# Minibinder edits against the flagellar protein FlgN

Target, FlgN from Betaproteobacteria: MPTQQRINDLTTYVAQWKAALAQLTEYRDTLLKINTKGVSLTDEAGNDLLQQRINTNDAAVLEHQRILIGMQSLLDRALSGENV

Starting design, a 93-residue minibinder: MDALEKFERLIKNYNIKSESKKKIKKIVKELQKGAKEIKGKDGKDNYEKFQKILWKNEKKIKEELEKSGISESNANFLVDRFFAYMLLELIDD

The two are predicted to dock like this:
């Protein structure tokens, strides 16, 4: 039977991961809007940074979604009385 | 929500030193003023000039974040997100 502290911690972790995912999603939306405008984002060497940042951010979004799904599952199980 | 407000929301969970926050806000306000002067004026030279200003100020902002104990990796992510917000503000509309 999970403690109230454990349930409170899981609730906090879920909220924190949701907030982090929301920030990554906002950044993704920003990068996509910049791309739609056709503006280059380059470093001093002339490398295109925009696609690289979109790709890196998409990977982070997927990882955060996977973690959030697992964390939400732990919280749901704890709320049902399962010792997690 | 403008770029400064979005940046402050990004950093609100970090314990940033007061002097560093003051320096970063000054830099951001000067960048926003420069962006407004460029907005609506299309041209390769204008975008290239603005990007050079971003590159220069990127290092200054990252250094101030790192002074507060933020890792190099996290400082990079914060600045990359902030500069994307600034660039969108310049080119939106």
């Amino acid at each position: 039977m999970p403690t109230q502290q454990r349930i409170n911690d899981l609730t906090t972790y879920v909220a924190q991961w949701k907030a982090a995912l929301a920030q990554l999603t906002e950044y993704r939306d920003t990068l996509l809007k910049i791309n739609t405008k056709g503006v280059s984002l380059t470093d001093e060497a002339g490398n295109d940074l925009l696609q690289q940042r979109i790709n890196t951010n998409d990977a982070a979004v997927l990882e955060h979604q996977r973690i959030l799904i697992g964390m939400q599952s732990l919280l749901d199980r704890a709320l049902s009385g399962e010792n997690v | 929500m403008d770029a400064l407000e979005k940046f402050e929301r990004l950093i609100k969970n970090y314990n940033i030193k007061s002097e560093s926050k003051k320096k970063i806000k000054k830099i951001v306000k000067e960048l926003q003023k420069g962006a407004k002067e460029i907005k609506g004026k299309d041209g390769k030279d204008n975008y290239e000039k603005f990007q050079k200003i971003l590159w220069k100020n990127e290092k200054k902002i990252k250094e101030e974040l790192e002074k507060s104990g933020i890792s190099e990796s996290n400082a990079n992510f914060l600045v990359d997100r902030f500069f994307a917000y600034m660039l969108l503000e310049l080119i939106d509309d």

The site on FlgN comprised a helical stretch from Q23 to K37, the loop from V39 to E44, and a further helix bearing R53. Binder helix 4 lay along the helical surface, helix 3 met the loop, and helix 1 reached the target's Q23 and E26. All structures and changes in binding described here were computed, and none was checked by experiment.

## 1. D80→W and R81→S

On binder helix 4, D80 formed a salt bridge with the target's R53, and R81 rested against the target's Y27. With both edits in place, predicted binding was far weaker than for the starting design, which was kept. The variant could not be placed reliably on the target. Losing the charge pair, adding tryptophan's bulk or shortening the side chain beside Y27 could each have contributed.

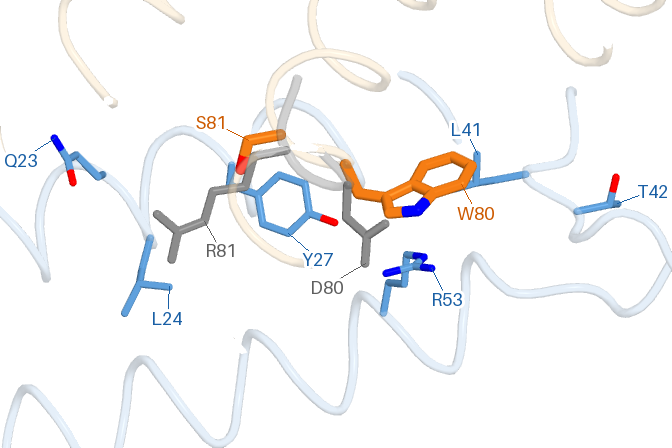
D80→W and R81→S near the target's Y27 and R53, with old side chains in gray, new ones in orange and target residues in blue. Only one of the repeated predictions is pictured each time, with dashes for its possible hydrogen bonds; a bond that most other predictions lack is treated as absent in the text.

## 2. Q51→V

Q51, on binder helix 3, hydrogen-bonded to the target's T42 and to the loop backbone at S40 and T42. The edit counted as a large loss for predicted binding and was dropped. No dependable bound arrangement emerged. Valine is shorter and has no polar group, so it probably left the loop without a partner.

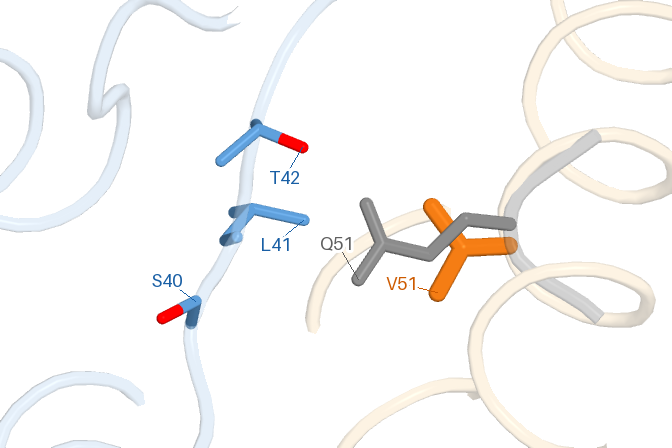
Q51→V, laid onto the earlier design's pose, beside the target's S40, L41 and T42.

## 3. R81→Q and I91→K

Binder R81 lay against the target's Y27, while I91, late in helix 4, touched the target's I34, K37 and V39. A binder carrying both edits was expected to lose affinity, and the starting design stayed.

Q81 kept Y27 and hydrogen-bonded to the backbone of the target's Q23, but K91 lost I34. Binder K6 and Y85 also let go of the target's E26, and binder A84 of Y27. Trading a hydrophobic side chain for a positive one beside K37 may have hurt, though neither edit was tried alone.

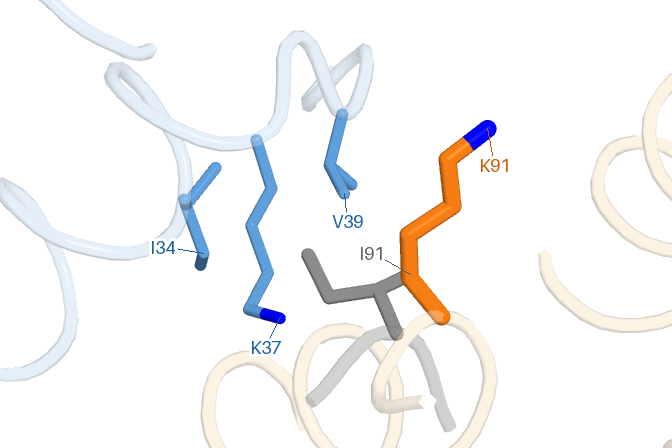
I91→K beside the target's I34, K37 and V39.

## 4. A84→S and D92→E

Binder A84, in helix 4, sat against the target's Y27, and D92, in the tail, grazed the target's K37. Introducing the pair lowered predicted binding, so it was set aside. S84 still met Y27, and E92 brushed the target's K33 instead of K37. A hydroxyl may be unwelcome in the largely nonpolar surroundings of position 84, but the contacts gave no clear explanation.

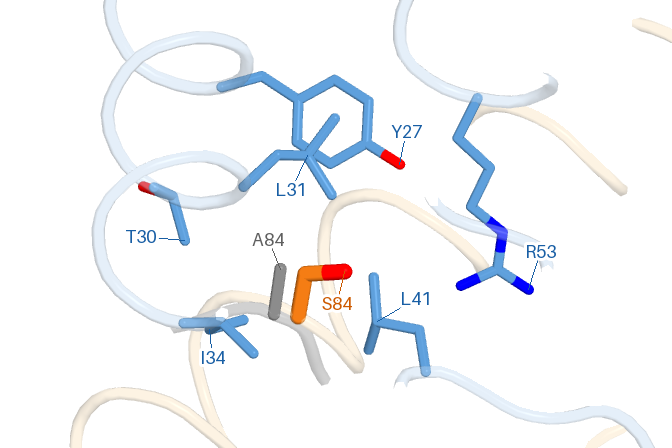
A84→S among the target's Y27, T30, L31, I34, L41 and R53.

## 5. L87→E

L87, on binder helix 4, nestled against the target's I34 and V39. Modelled with the target, the variant appeared a much weaker binder and was discarded. Its position on the target was uncertain. Burying a carboxylate against hydrophobic side chains strips away its water with nothing in return, which was the likely cost.

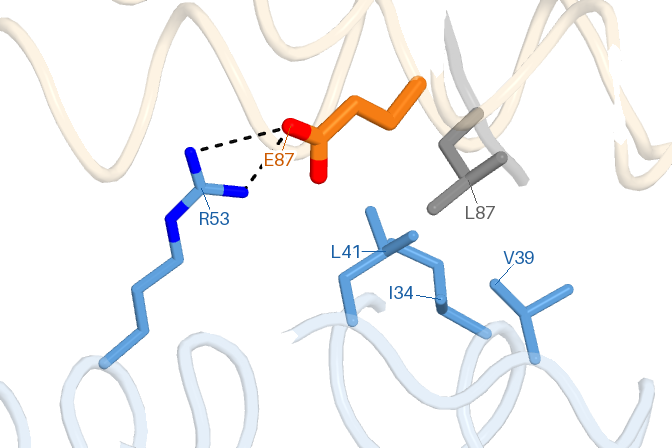
L87→E near the target's I34, V39, L41 and R53.

## 6. Q51→F

Binder Q51 used its amide to hydrogen-bond with the target loop at S40 and T42. With phenylalanine there, computed binding was far weaker than for the starting design, which remained the best design so far. No trustworthy complex was obtained. A large nonpolar residue had fared as badly as a small one, suggesting that polarity mattered more here than size.

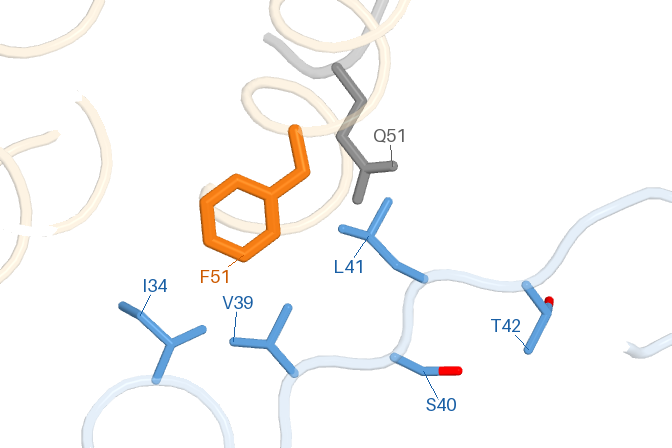
Q51→F near the target's I34 and loop residues V39 to T42.

## 7. D93→F

D93, the binder's last residue, had no lasting contact with the target. The edit amounted to a loss for predicted binding and was not kept. F93 only skimmed the target's K37. Elsewhere, binder Y47 gained a hydrogen bond to the backbone of the target's S40, and binder L87 lost the target's V39. The ring seemingly found little to bury against, and an acidic tail may have better suited the nearby target lysines.

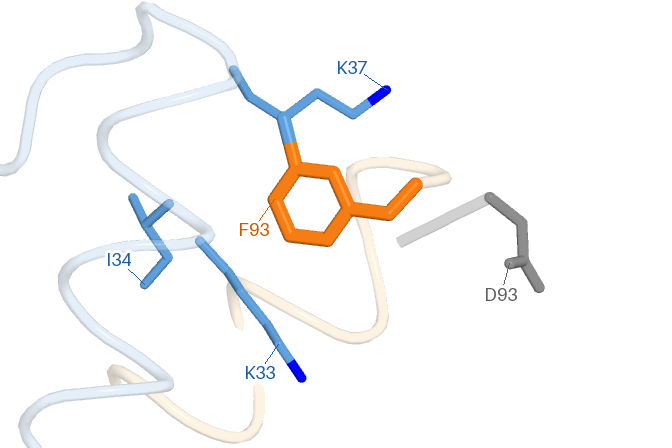
D93→F near the target's K33, I34 and K37.

## 8. W55→D and L88→F

W55, on binder helix 3, covered the target's T42, D43 and E44 and hydrogen-bonded to the T42 backbone. L88, on helix 4, lay against the target's T30, K33 and I34. Affinity was expected to fall steeply with these edits, and neither was retained.

The variant had no well-defined placement. Aspartate removed a broad ring and brought negative charge toward an acidic loop, while phenylalanine may have crowded the target helix. Their effects could not be separated.

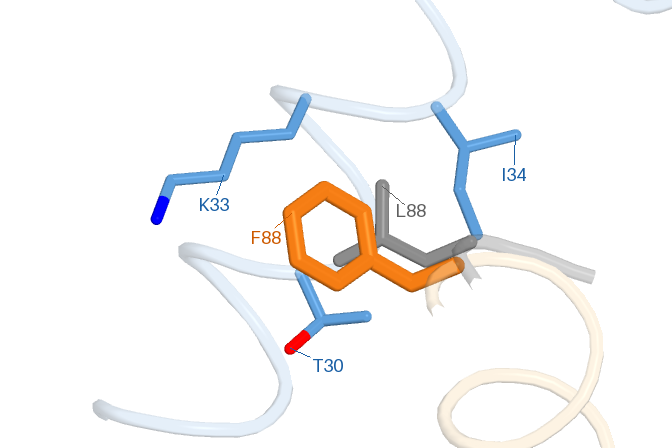
L88→F beside the target's T30, K33 and I34.

## 9. L10→V and E64→Q

L10, on binder helix 1, touched the target's Q23, whereas E64, on helix 3, made no persistent contact. Introducing both edits left predicted binding about the same, and the starting design stood. V10 still reached Q23, Q64 stayed uninvolved, and binder F77 picked up the target's T56, N57 and A60. Leucine's full length seemed dispensable at position 10.

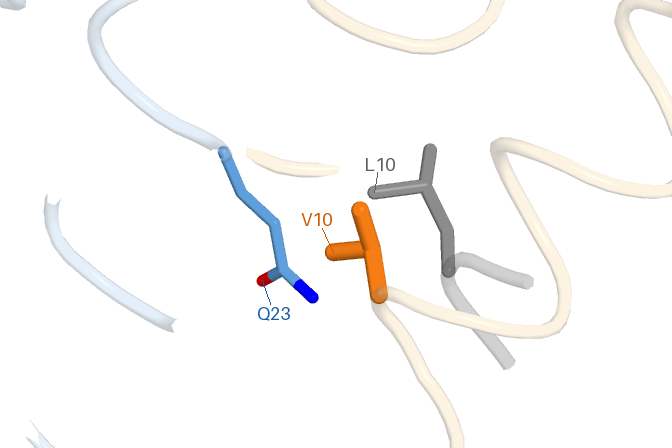
L10→V beside the target's Q23.

## 10. Y47→K and A84→F

Binder Y47, on helix 3, leaned on the target's V39, and A84 met the target's Y27. In the modelled complex, this variant looked a weaker binder, so it went no further.

F84 reached widely, touching the target's Y27, L31, I34, L41, L50 and R53, and binder D80 gained a hydrogen bond to Y27. However, K47 made no stable contact, binder Q51 lost its bonds to the target loop's backbone, and binder L10 left the target's Q23. Either the loss of tyrosine or the added bulk may have loosened the hold on the loop.

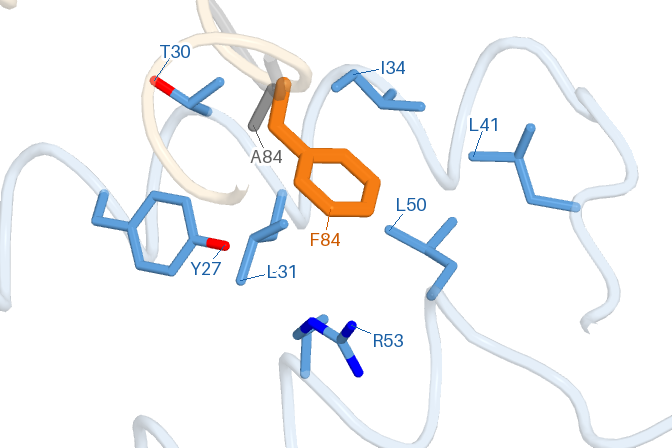
A84→F among the target's Y27, T30, L31, I34, L41, L50 and R53.

## 11. L87→N

Binder L87 supplied a hydrophobic contact with the target's I34 and V39. With asparagine in its place, predicted binding was much weaker, and leucine stayed. The binder could not be positioned with any certainty. Asparagine is neutral and close to leucine in size, so polarity alone, even without glutamate's charge, was probably enough to spoil this contact.

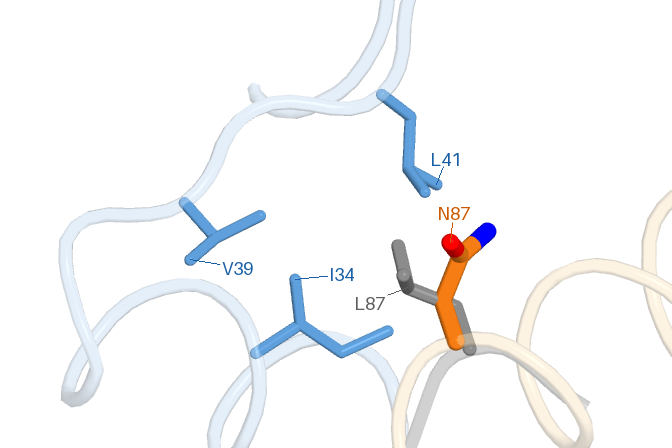
L87→N near the target's I34, V39 and L41.

## 12. L87→M

This edit exchanged the binder's branched leucine, which met the target's I34 and V39, for an unbranched side chain. It made little difference to computed binding and was not adopted. M87 made only light contact with the target's I34 and L41. Staying hydrophobic apparently sufficed to preserve the interface.

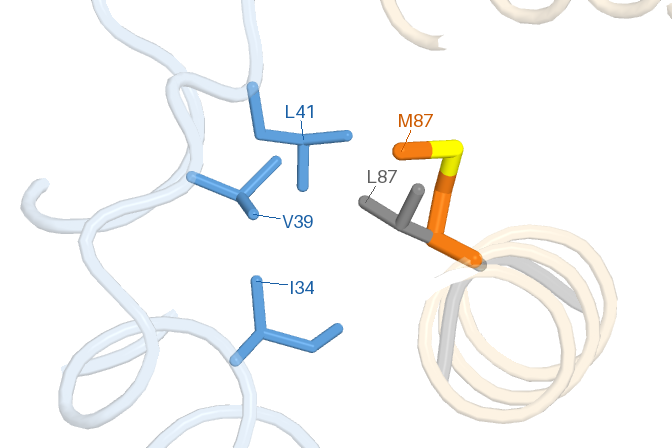
L87→M near the target's I34, V39 and L41.

## 13. L87→I

Here the binder leucine facing the target's I34 and V39 became its isomer, branched closer to the backbone. With this edit, affinity was expected to rise, and the variant became the best design so far.

I87 sat firmly against the target's I34 and L41. Binder Y47 took over from Q51 in hydrogen-bonding to the backbone of the target's S40, and binder I91 lost the target's V39. Since size and hydrophobicity barely changed, the gain probably came from shape.

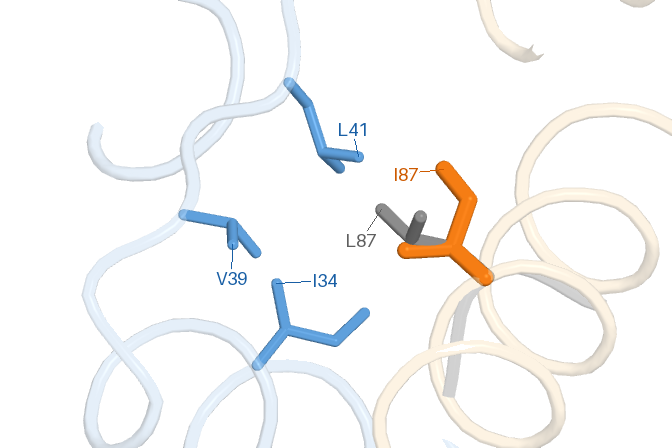
L87→I beside the target's I34, V39 and L41.

## 14. D80→K

In the best design so far, now carrying I87, binder D80 still paired with the target's R53. Introducing lysine sharply lowered predicted binding, so aspartate was kept. K80 remained against R53, bringing positive charges together. Replacing attraction with repulsion was the likely cause.

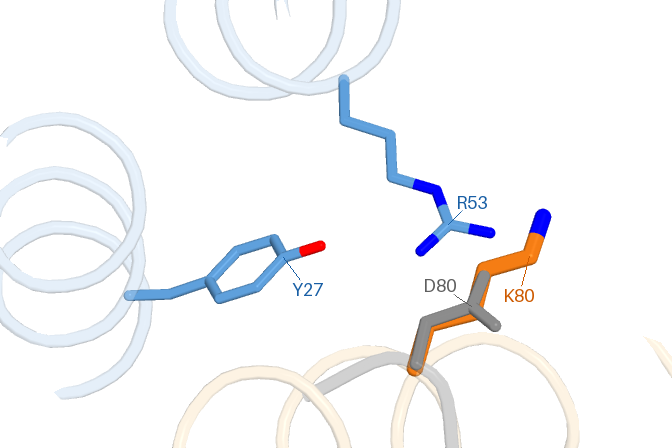
D80→K near the target's Y27 and R53.

## 15. Q51→F and I87→V

Binder Q51 hydrogen-bonded to the target's T42, including its backbone, and I87 touched the target's I34 and L41. Modelled in complex, the variant seemed a far weaker binder than the best design so far and was rejected. No reliable binding mode was found. Q51→F had done as much on its own earlier, so the result said little about valine at position 87.

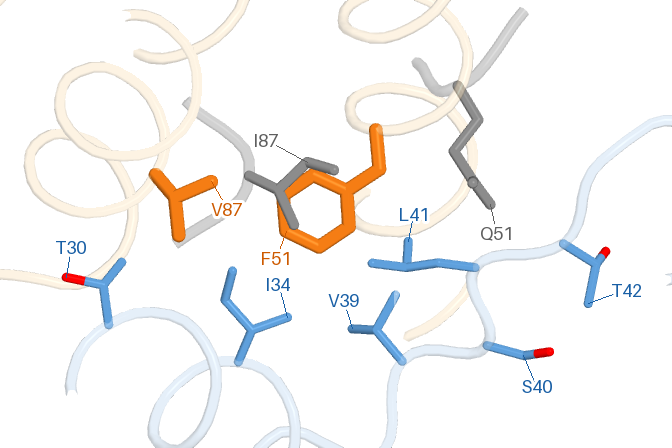
Q51→F and I87→V near the target's T30, I34 and loop residues V39 to T42.

## 16. L10→A and F83→E

Binder L10 rested on the target's Q23, while F83, on helix 4, had no consistent target contact. With both edits in place, predicted binding was stronger than for the best design so far, and both were carried forward.

E83 formed a salt bridge with the target's R53, while A10 only grazed the target's Q23. Binder R9 gained contact with Q23, and binder F77 with the target's T56 and N57. Binder K6 lost a salt bridge to the target's E26, and Y47 and Q51 lost hydrogen bonds to the target loop's backbone. The added charge pair was a plausible source of the gain, but neither edit was isolated.

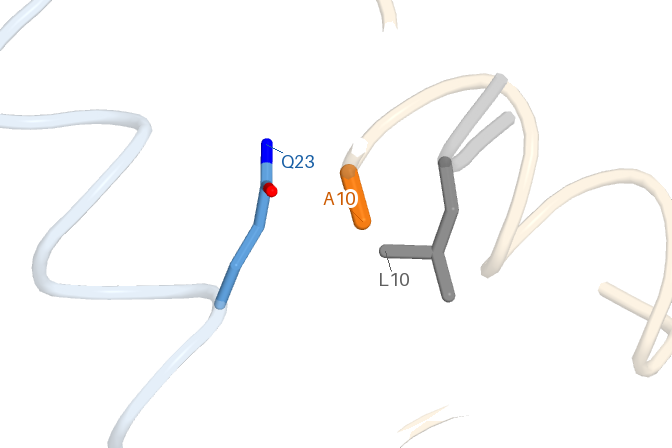
L10→A beside the target's Q23.

## The best design and what FlgN favors

The best design overall carried L10→A, F83→E and L87→I. It was predicted to bind far better than the starting design, with a confidently modelled interface.

Final sequence: MDALEKFERAIKNYNIKSESKKKIKKIVKELQKGAKEIKGKDGKDNYEKFQKILWKNEKKIKEELEKSGISESNANFLVDRFEAYMILELIDD

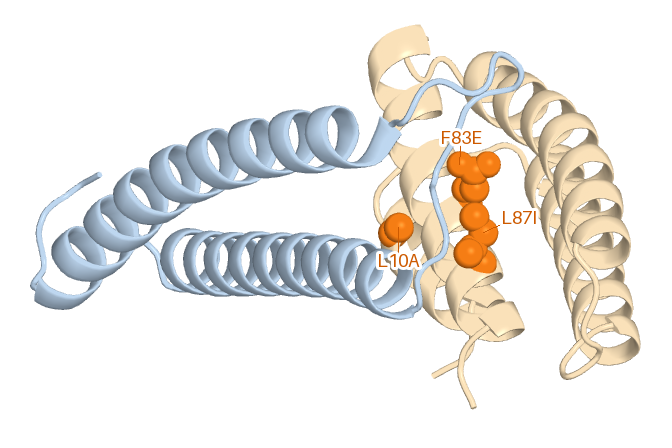
The final complex, with the target in pale blue, the binder in pale orange and the side chains that differ from the start as orange spheres.

The predictions favored a hydrophobic face on binder helix 4, with I87, L88 and I91 gathered around the target's I34. At position 87, isoleucine did best, leucine and methionine were tolerated, and polar or charged residues were heavily penalized. Binder F77, R81, A84 and Y85 surrounded the target's Y27. Neither serine nor phenylalanine at 84 gave a better variant, though each came with another edit.

Around that face, the predictions favored complementary charges: binder D80 and E83 against the target's R53, binder R9 against the target's E26, and binder D92 against the target's K37. Lysine at binder position 80 and phenylalanine at 93 were disfavored, while position 10 accommodated smaller side chains.

At the target loop, the favored design kept the binder's aromatic Y47 against V39 and W55 against D43 and E44. Nonpolar replacements for binder Q51 were strongly disfavored, although its hydrogen bonds did not persist in the final model, so they may not be the whole reason.